# Fitting a nanobody to an Hsp20 surface

This site on a bacterial Hsp20/alpha crystallin family protein consists mostly of beta strands, where greasy and aromatic side chains lie among charged ones. The chemical problem is to cover the oily parts without stranding a charge away from water.

Target: MVSDFNRLQQQMRRLMEDMVHQLSPRFLLDQRVWYPQMDIMETPQAFVILADASGLKKNEIQVTIKKNLVYLYGRRERPSTPETMRFLQMEIEYGSFERVFQLPVLINEDKIEAQYQDGLLTITLPKKPTQAKTIPIK

Starting nanobody: QVQLQESGGGLVQPGGSLRLSCAASGDISSILAVGWYRQSPGKQRELVATIFDDIDGNHVYSVKGRFTISRENAKNAWYLQMNSLKPEDTGVYYCHAYLSGYLSSWGQGTQVTVSS

Predicted complex (target, then binder):
């Protein structure tokens, strides 16, 4: 009886969490901090971050790598507007953002590449090569 | 599962200094980085400072040169030293932690008021 009730409550909680996860972050209380939508992909040789970063300027994007941590910063400024206008709708988000990613392996910091084209930011983070060391048996 | 508690806010005159503290409890090992945000009335929260695992103090900063972030590992505490305060620095200051698993945690905020 009590275990059945607890099971139902956990199922309802999980369902509500899935619904909240499917909603855009801009519907949640934590939407007070904006950041672009991003995909993180892994291949055998590299990690790739793809960000929908339209409106960012290349010189305001910072990517910093330390060990397996990736720090990404950017800023999107609202365009200046005439004094004689009012907004009928305001959905575009602006401001500075940061993202911190922890990757499962070390990154070859010397071979990191970043490209910004057509509003898409692509960051390629090659994995550090692993060399096996053969121990001689005497 | 990380709780953050800010302290050290208050009223200060222009040109003064304050030191904010952020104490963490719970799953400390999940914390990857800690930063400070501030929010003035009617505005979005803005990033003030972030510190990484390597303690580089990577400052992204409308307040460049006036604020310094630091950490004290033994106490699970992070600090924001704010110098040469201006009325524009008035707002609620929030501690924010980046956690493993793409999670984060926010403190409740501490008020800083800069006025004569």
């Amino acid at each position: 009886m009590v275990s059945d009730f607890n099971r139902l409550q956990q199922q309802m909680r999980r369902l509500m969490e899935d619904m909240v996860h499917q909603l855009s972050p801009r519907f949640l209380l934590d939407q007070r901090v904006w950041y672009p939508q991003m995909d993180i992909m892994e291949t055998p040789q590299a990690f790739v971050i793809l960000a929908d970063a339209s409106g960012l300027k290349k010189n305001e994007i910072q990517v910093t790598i330390k060990k397996n941590l990736v720090y990404l910063y950017g800023r999107r400024e609202r365009p200046s507007t005439p004094e004689t206008m009012r907004f009928l709708q305001m959905e575009i988000e602006y401001g500075s953002f940061e993202r911190v990613f922890q990757l499962p392996v070390l990154i070859n910091e010397d071979k990191i590449e970043a490209q910004y084209q057509d509003g898409l930011l692509t960051i390629t983070l090659p994995k550090k090569p692993t060399q096996a060391k053969t121990i001689p048996i005497k | 599962q990380v709780q953050l508690q800010e302290s050290g806010g208050g009223l200060v005159q222009p040109g003064g200094s304050l030191r904010l503290s952020c104490a963490a409890s719970g799953d400390i090992s999940s914390i990857l980085a800690v930063g400070w945000y501030r929010q003035s009335p009617g505005k979005q929260r803005e990033l003030v400072a972030t510190i990484f695992d390597d303690i580089d103090g990577n400052h992204v900063y409308s307040v460049k040169g006036r604020f310094t972030i630091s950490r004290e590992n033994a106490k699970n505490a992070w600090y924001l030293q704010m110098n040469s305060l201006k009325p524009e620095d008035t707002g609620v200051y929030y501690c924010h932690a980046y956690l493993s698993g793409y999670l984060s945690s926010w403190g409740q905020g501490t008020q800083v008021t800069v006025s004569s």

All structures and binding effects here are model predictions, and experiments might show something different. Numbering runs sequentially along each chain, without an antibody scheme. Every swap is made in the binder, and each mutant is compared with the reference, the best design so far.

## Mutant 1

Q: Does swapping leucine 32 to phenylalanine and tyrosine 98 to arginine weaken or strengthen predicted binding?

A: It weakens it greatly. In the reference, Leu32 in CDR1 rests against target Leu69 and Gln102, while Tyr98 in CDR3 hydrogen-bonds to target Glu98 and covers Val100. The mutant has no reliable pose, so neither swap can be singled out.

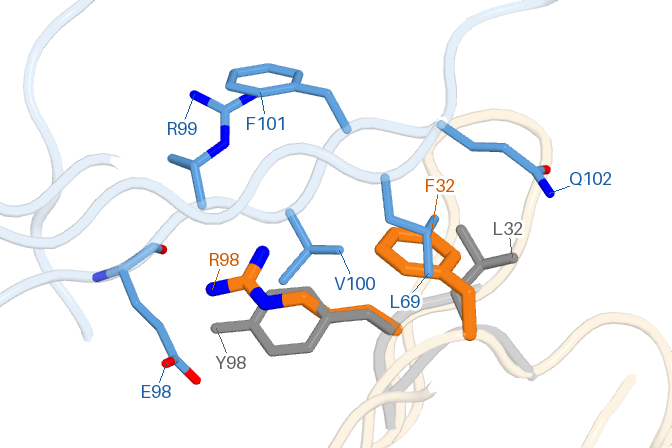
Positions 32 and 98 near target Leu69, Glu98 and Val100, overlaid on the earlier pose, with old side chains gray, new ones orange and target residues blue. Each close-up shows one of several predicted models, with close polar atoms joined by dashes; only those that persist from model to model count as bonds in the text.

## Mutant 2

Q: Is phenylalanine 52 to tyrosine, with aspartate 54 to tyrosine, a predicted gain in affinity?

A: No, predicted affinity falls sharply. These CDR2 residues normally supply ring packing against target Tyr71 and a salt bridge to Lys67, respectively. Removing the charge may hurt, but the new pose is too uncertain to tell.

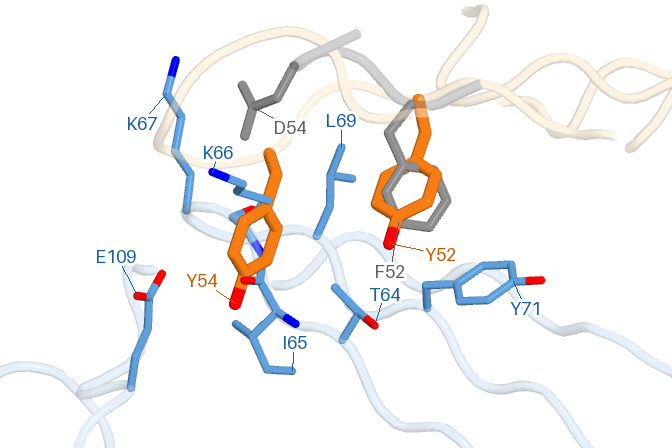
Tyrosines 52 and 54 overlaid on the earlier pose near target Lys66, Lys67 and Tyr71.

## Mutant 3

Q: Is the serine 100 to glycine mutant predicted to bind worse than the reference?

A: Yes, far worse. Ser100 in CDR3 only grazes target Gln102, so contacts do not explain this. Glycine may loosen the loop; no dependable pose emerges.

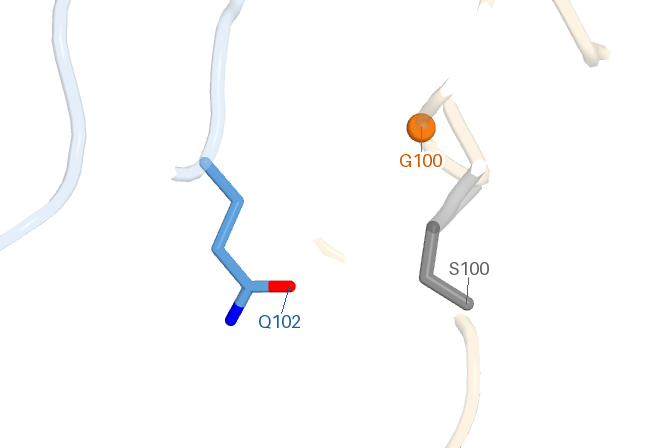
Glycine 100 overlaid on the earlier pose beside target Gln102.

## Mutant 4

Q: True or false: aspartate 54 to threonine, with tyrosine 102 to leucine, loosens predicted binding.

A: True, it is modelled as less tight. The binder gives up both the charge facing target Lys67 and the CDR3 ring lying against Ile40 and Phe101. Either could matter, and the new placement is uncertain.

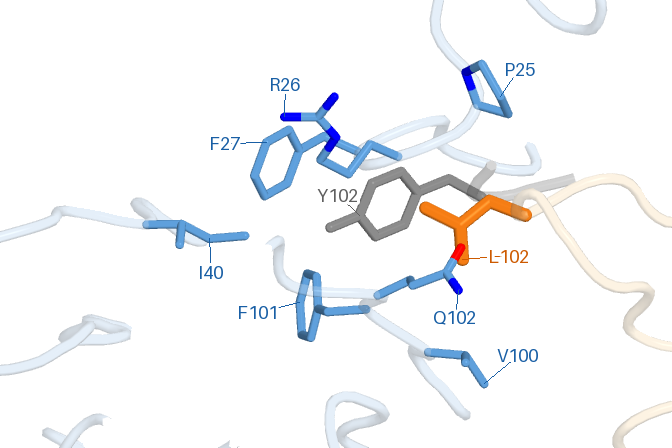
The leucine 102 swap with target Ile40 and Phe101.

## Mutant 5

Q: How does aspartate 54 to phenylalanine affect computed affinity?

A: Computed affinity decreases, and the pose is unreliable. Binder Asp54 lies against target Lys66 and pairs with Lys67. This lone swap suggests that a neutral ring is a poor substitute for a carboxylate beside lysines.

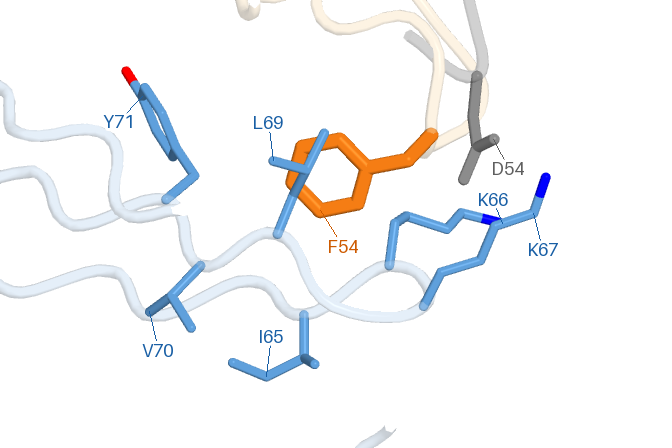
Phenylalanine 54 overlaid on the earlier pose near target Lys66 and Lys67.

## Mutant 6

Q: Would leucine 32 to phenylalanine, with aspartate 54 to asparagine, likely compromise the binder's hold?

A: Yes, the predicted hold weakens. Asparagine keeps aspartate's size but cannot form the salt bridge to target Lys67, and phenylalanine adds bulk near Leu69. Without a trustworthy pose, their effects remain entangled.

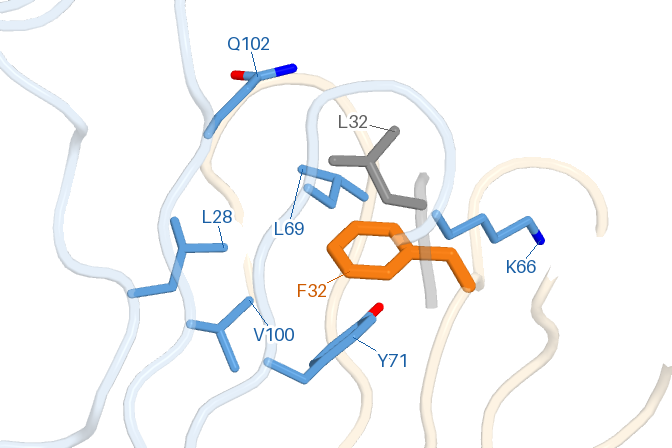
The phenylalanine 32 swap with target Leu69 and Gln102.

## Mutant 7

Q: Does tyrosine 102 to phenylalanine weaken or strengthen predicted binding?

A: It strengthens it greatly, and this mutant becomes the reference. The ring still lies against target Ile40 and Phe101, an oily patch where a hydroxyl is plausibly a burden. The binder also shifts, so its Leu32 reaches target Phe101, its Phe52 reaches Leu69 and its Tyr98 reaches Arg99.

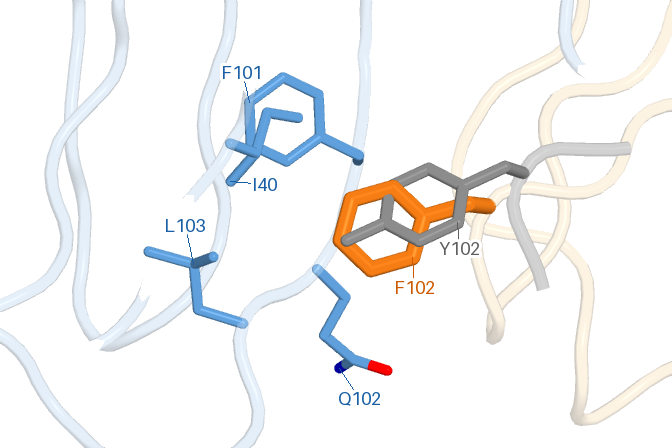
The phenylalanine 102 swap with target Ile40 and Phe101.

## Mutant 8

Q: Is phenylalanine 52 to threonine a predicted gain in affinity?

A: No, it brings a large predicted loss. Phe52 spans target Leu69, Tyr71 and Val100, whereas threonine just brushes Tyr71. In the shifted pose, binder Asp54 and Asp56 form salt bridges to target Lys66, but these apparently cannot replace the hydrophobic cover.

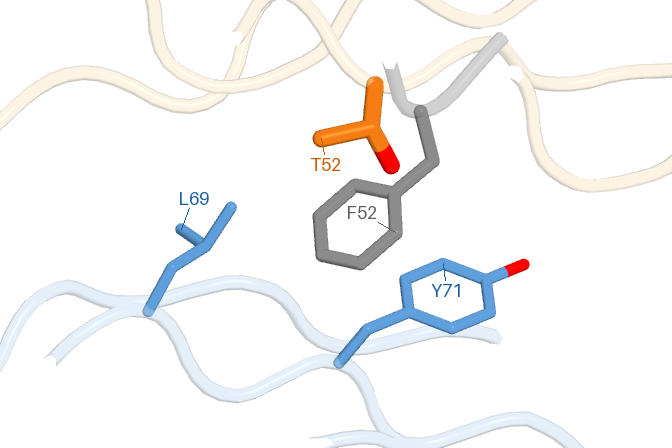
Threonine 52 near target Leu69 and Tyr71, with the old binder overlaid on the new pose.

## Mutant 9

Q: Is the mutant with tyrosine 98 to phenylalanine and serine 104 to arginine predicted to bind worse?

A: Yes, much worse. Tyr98 hydrogen-bonds to the side chain and backbone of target Glu98, and phenylalanine lacks its hydroxyl. However, Ser104 in CDR3, which only skims target Asp30, also becomes bulky and charged. No credible pose helps divide the blame.

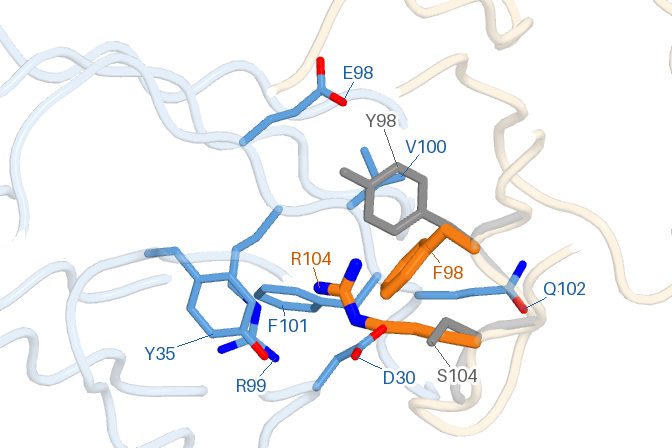
Phenylalanine 98 and arginine 104 overlaid on the earlier pose near target Asp30 and Glu98.

## Mutant 10

Q: True or false: tyrosine 98 to leucine, with phenylalanine 102 to leucine, loosens predicted binding.

A: True, and by a wide margin. CDR3 loses the ring bonded to target Glu98 and the ring against Ile40 and Phe101. Leucine probably replaces them poorly, though its placement is unresolved.

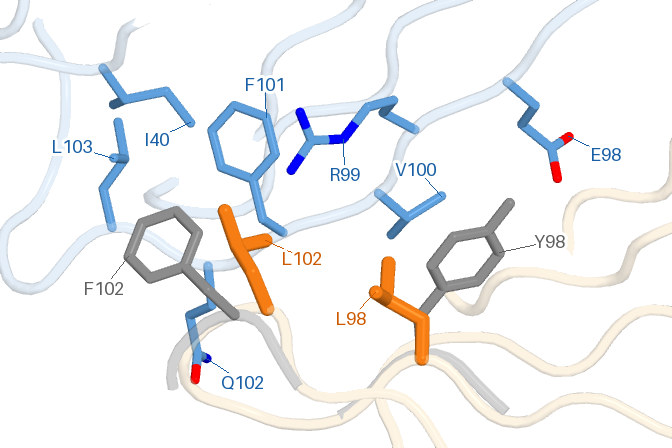
Leucines 98 and 102 overlaid on the earlier pose near target Ile40, Glu98 and Phe101.

## Mutant 11

Q: How do isoleucine 28 to valine and glycine 57 to phenylalanine affect computed affinity?

A: Computed affinity increases, and both swaps carry forward. Position 28 in CDR1 makes no lasting contact either way. Position 57 in CDR2 goes from none to covering target Gln62, Thr64 and Tyr71, making it the likelier contributor, though it is not tested alone. The pose shifts, parting binder Arg45 from the like-charged target Arg32, and binder Leu32 from target Leu69.

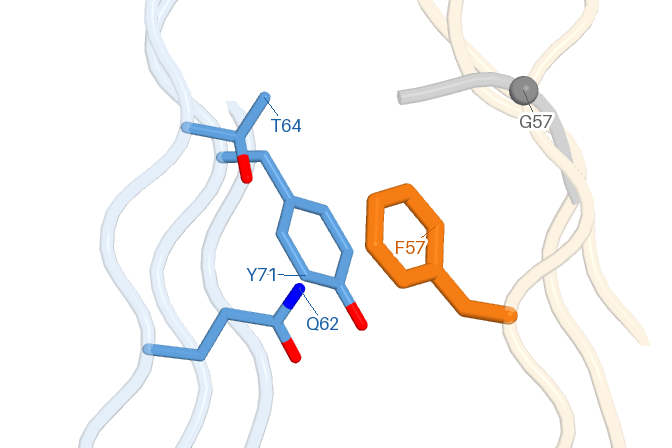
Phenylalanine 57 near target Gln62, Thr64 and Tyr71, with the old binder overlaid on the new pose.

## Mutant 12

Q: Would phenylalanine 102 to leucine likely compromise the binder's hold?

A: Yes, a weaker hold is expected. Leucine keeps target Phe101 but loses Ile40. Greasiness alone seems insufficient here, since it takes a ring to span both.

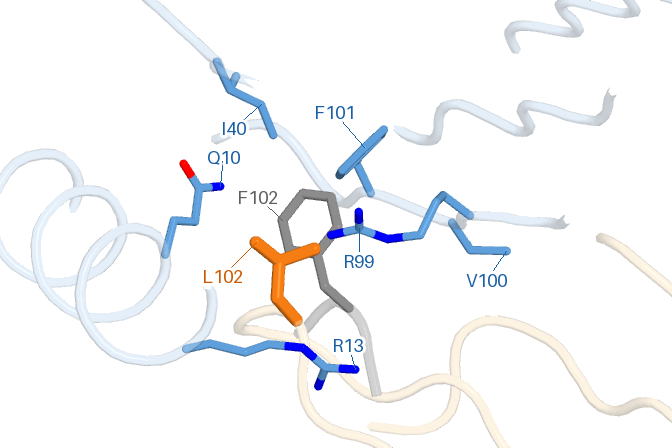
The leucine 102 swap with target Ile40 and Phe101.

## Mutant 13

Q: Does swapping phenylalanine 57 to leucine and phenylalanine 102 to valine weaken or strengthen predicted binding?

A: It weakens it severely. Leu57 keeps target Tyr71 but loses Gln62 and Thr64, while Val102 misses Ile40 and hardly reaches Phe101. The pose shifts, and binder Leu32 also leaves target Phe101. Shrinking both patches probably compounds the loss.

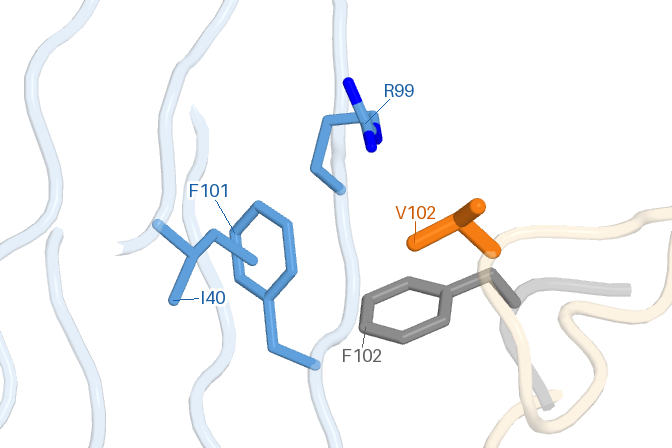
The valine 102 swap with target Ile40 and Phe101.

## Mutant 14

Q: Is phenylalanine 52 to leucine, with aspartate 56 to valine, a predicted gain in affinity?

A: Yes, predicted affinity improves, and both swaps join the reference. Leu52 gives up target Val70 and Tyr71 but keeps Leu69 and Val100, which threonine did not. Position 56 in CDR2 has no stable contact before or after. As the pose shifts, binder Leu32 regains target Leu69 and binder Asp54 pairs with Lys66. Better seating may explain the gain, but neither swap is isolated.

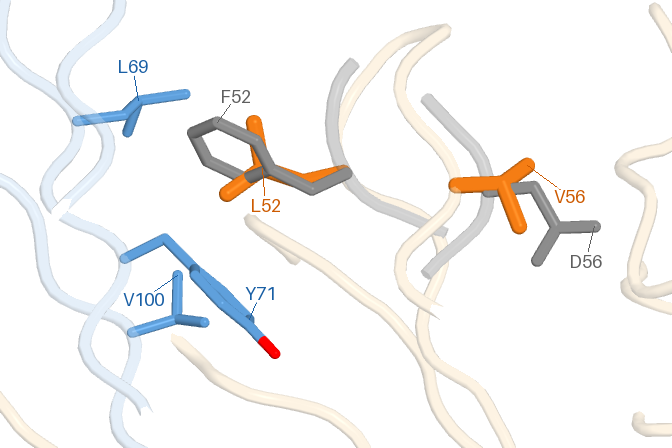
Leucine 52 and valine 56 with target Leu69, Tyr71 and Val100, the old binder overlaid on the new pose.

## Mutant 15

Q: Is the tyrosine 98 to methionine mutant predicted to bind worse?

A: Yes, worse. Methionine still lies along target Glu98, Arg99 and Val100, but the hydrogen bonds to Glu98 vanish. In the shifted pose, binder Tyr37 bonds to that glutamate and binder Thr50 to target Tyr71, apparently without compensating. Tyrosine's mix of packing and hydrogen bonding seems important.

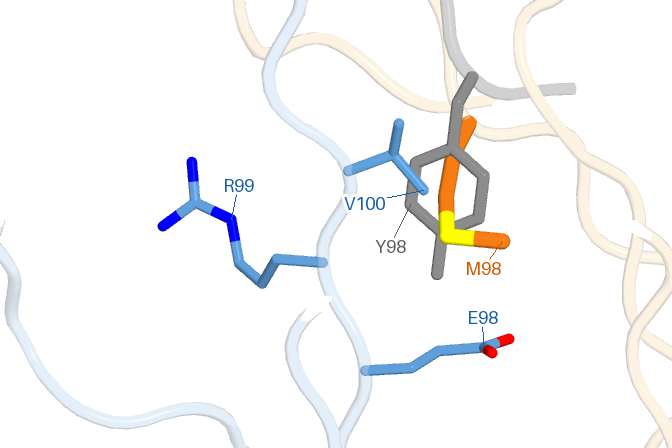
The methionine 98 swap with target Glu98, Arg99 and Val100.

## Mutant 16

Q: True or false: tyrosine 98 to methionine, with serine 104 to leucine, loosens predicted binding.

A: True, the modelled binding is looser. Leu104 adds contacts with target Tyr35 and Arg99, where serine had nothing lasting. Yet Met98 again lacks the bonds to target Glu98, and binder Leu52 slips off Leu69. The extra packing does not rescue the design.

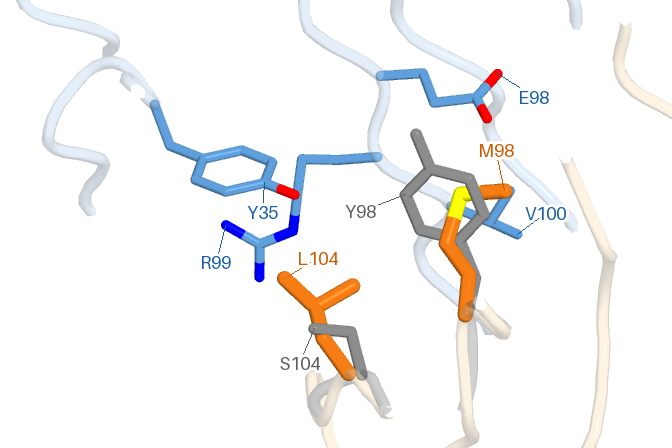
Methionine 98 and leucine 104 near target Tyr35, Glu98 and Arg99, with the old binder overlaid on the new pose.

## Mutant 17

Q: How does phenylalanine 102 to threonine affect computed affinity?

A: Computed affinity decreases. Threonine holds neither target Ile40 nor Phe101, and binder Leu32 trades target Phe101 for Val100. A short, polar side chain seems unable to cover this patch.

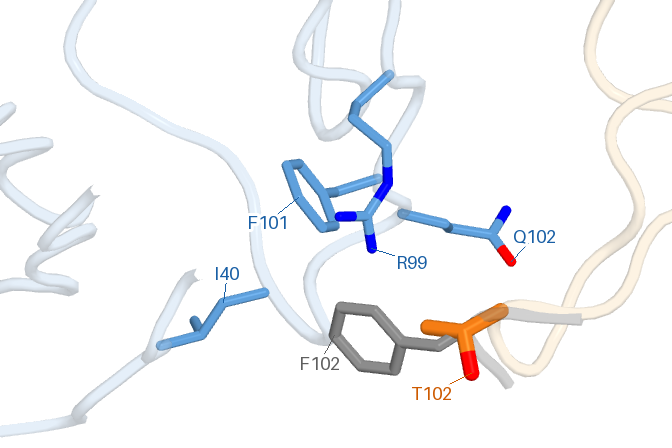
The threonine 102 swap with target Ile40 and Phe101.

## Mutant 18

Q: Would valine 56 to serine, with phenylalanine 57 to leucine, likely compromise the binder's hold?

A: Yes, the predicted hold slackens. Position 56 still makes no lasting contact, while Leu57 again keeps only target Tyr71, losing Gln62 and Thr64. Binder Leu52 also leaves target Val100. The missing ring is the likelier cause, though serine may contribute.

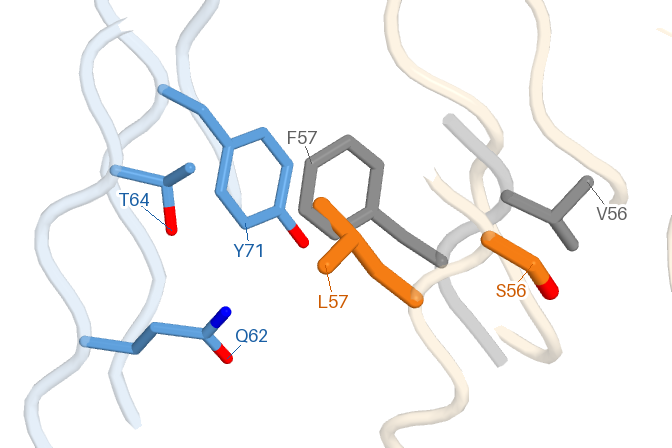
Serine 56 and leucine 57 with target Gln62, Thr64 and Tyr71.

## What this target wants

The best design is mutant 14, carrying Val28, Leu52, Val56, Phe57 and Phe102. It is predicted to bind far better than the start, and its interface is modelled with confidence.

Final nanobody: QVQLQESGGGLVQPGGSLRLSCAASGDVSSILAVGWYRQSPGKQRELVATILDDIVFNHVYSVKGRFTISRENAKNAWYLQMNSLKPEDTGVYYCHAYLSGFLSSWGQGTQVTVSS

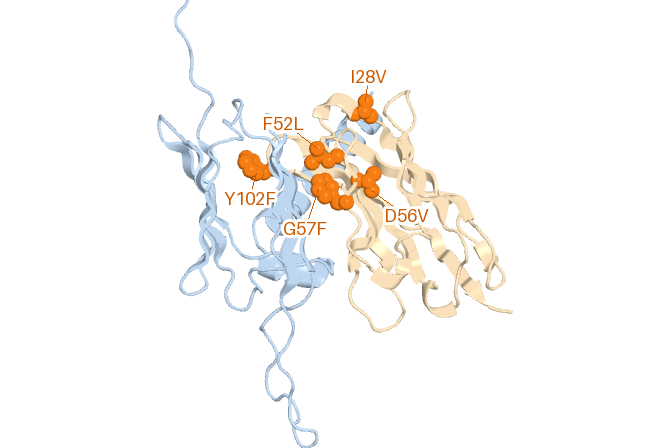
The final complex, with the target pale blue, the binder pale orange and the side chains changed from the start as orange spheres.

In the binder's CDR3, the predictions favor phenylalanine at 102, spanning target Ile40 and Phe101, and tyrosine at 98, hydrogen-bonding to target Glu98. A hydroxyl appears costly on the first ring and useful on the second.

In CDR2, they favor a sizeable hydrophobic residue at 52 against target Leu69 and Val100, a ring at 57 across Gln62, Thr64 and Tyr71, and aspartate at 54 beside the target's lysines. Support for Leu52 and Phe57 comes from paired swaps, as does that for keeping Leu32 in CDR1. Binder Tyr37, Arg45 and Trp106 surround target Val33, and binder Thr50 also bonds to Glu98, but these are never varied.

The predictions argue against replacing the binder's rings at 98 and 102 with non-aromatic side chains, placing a small polar residue at 52, removing the charge at 54, or putting glycine at 100.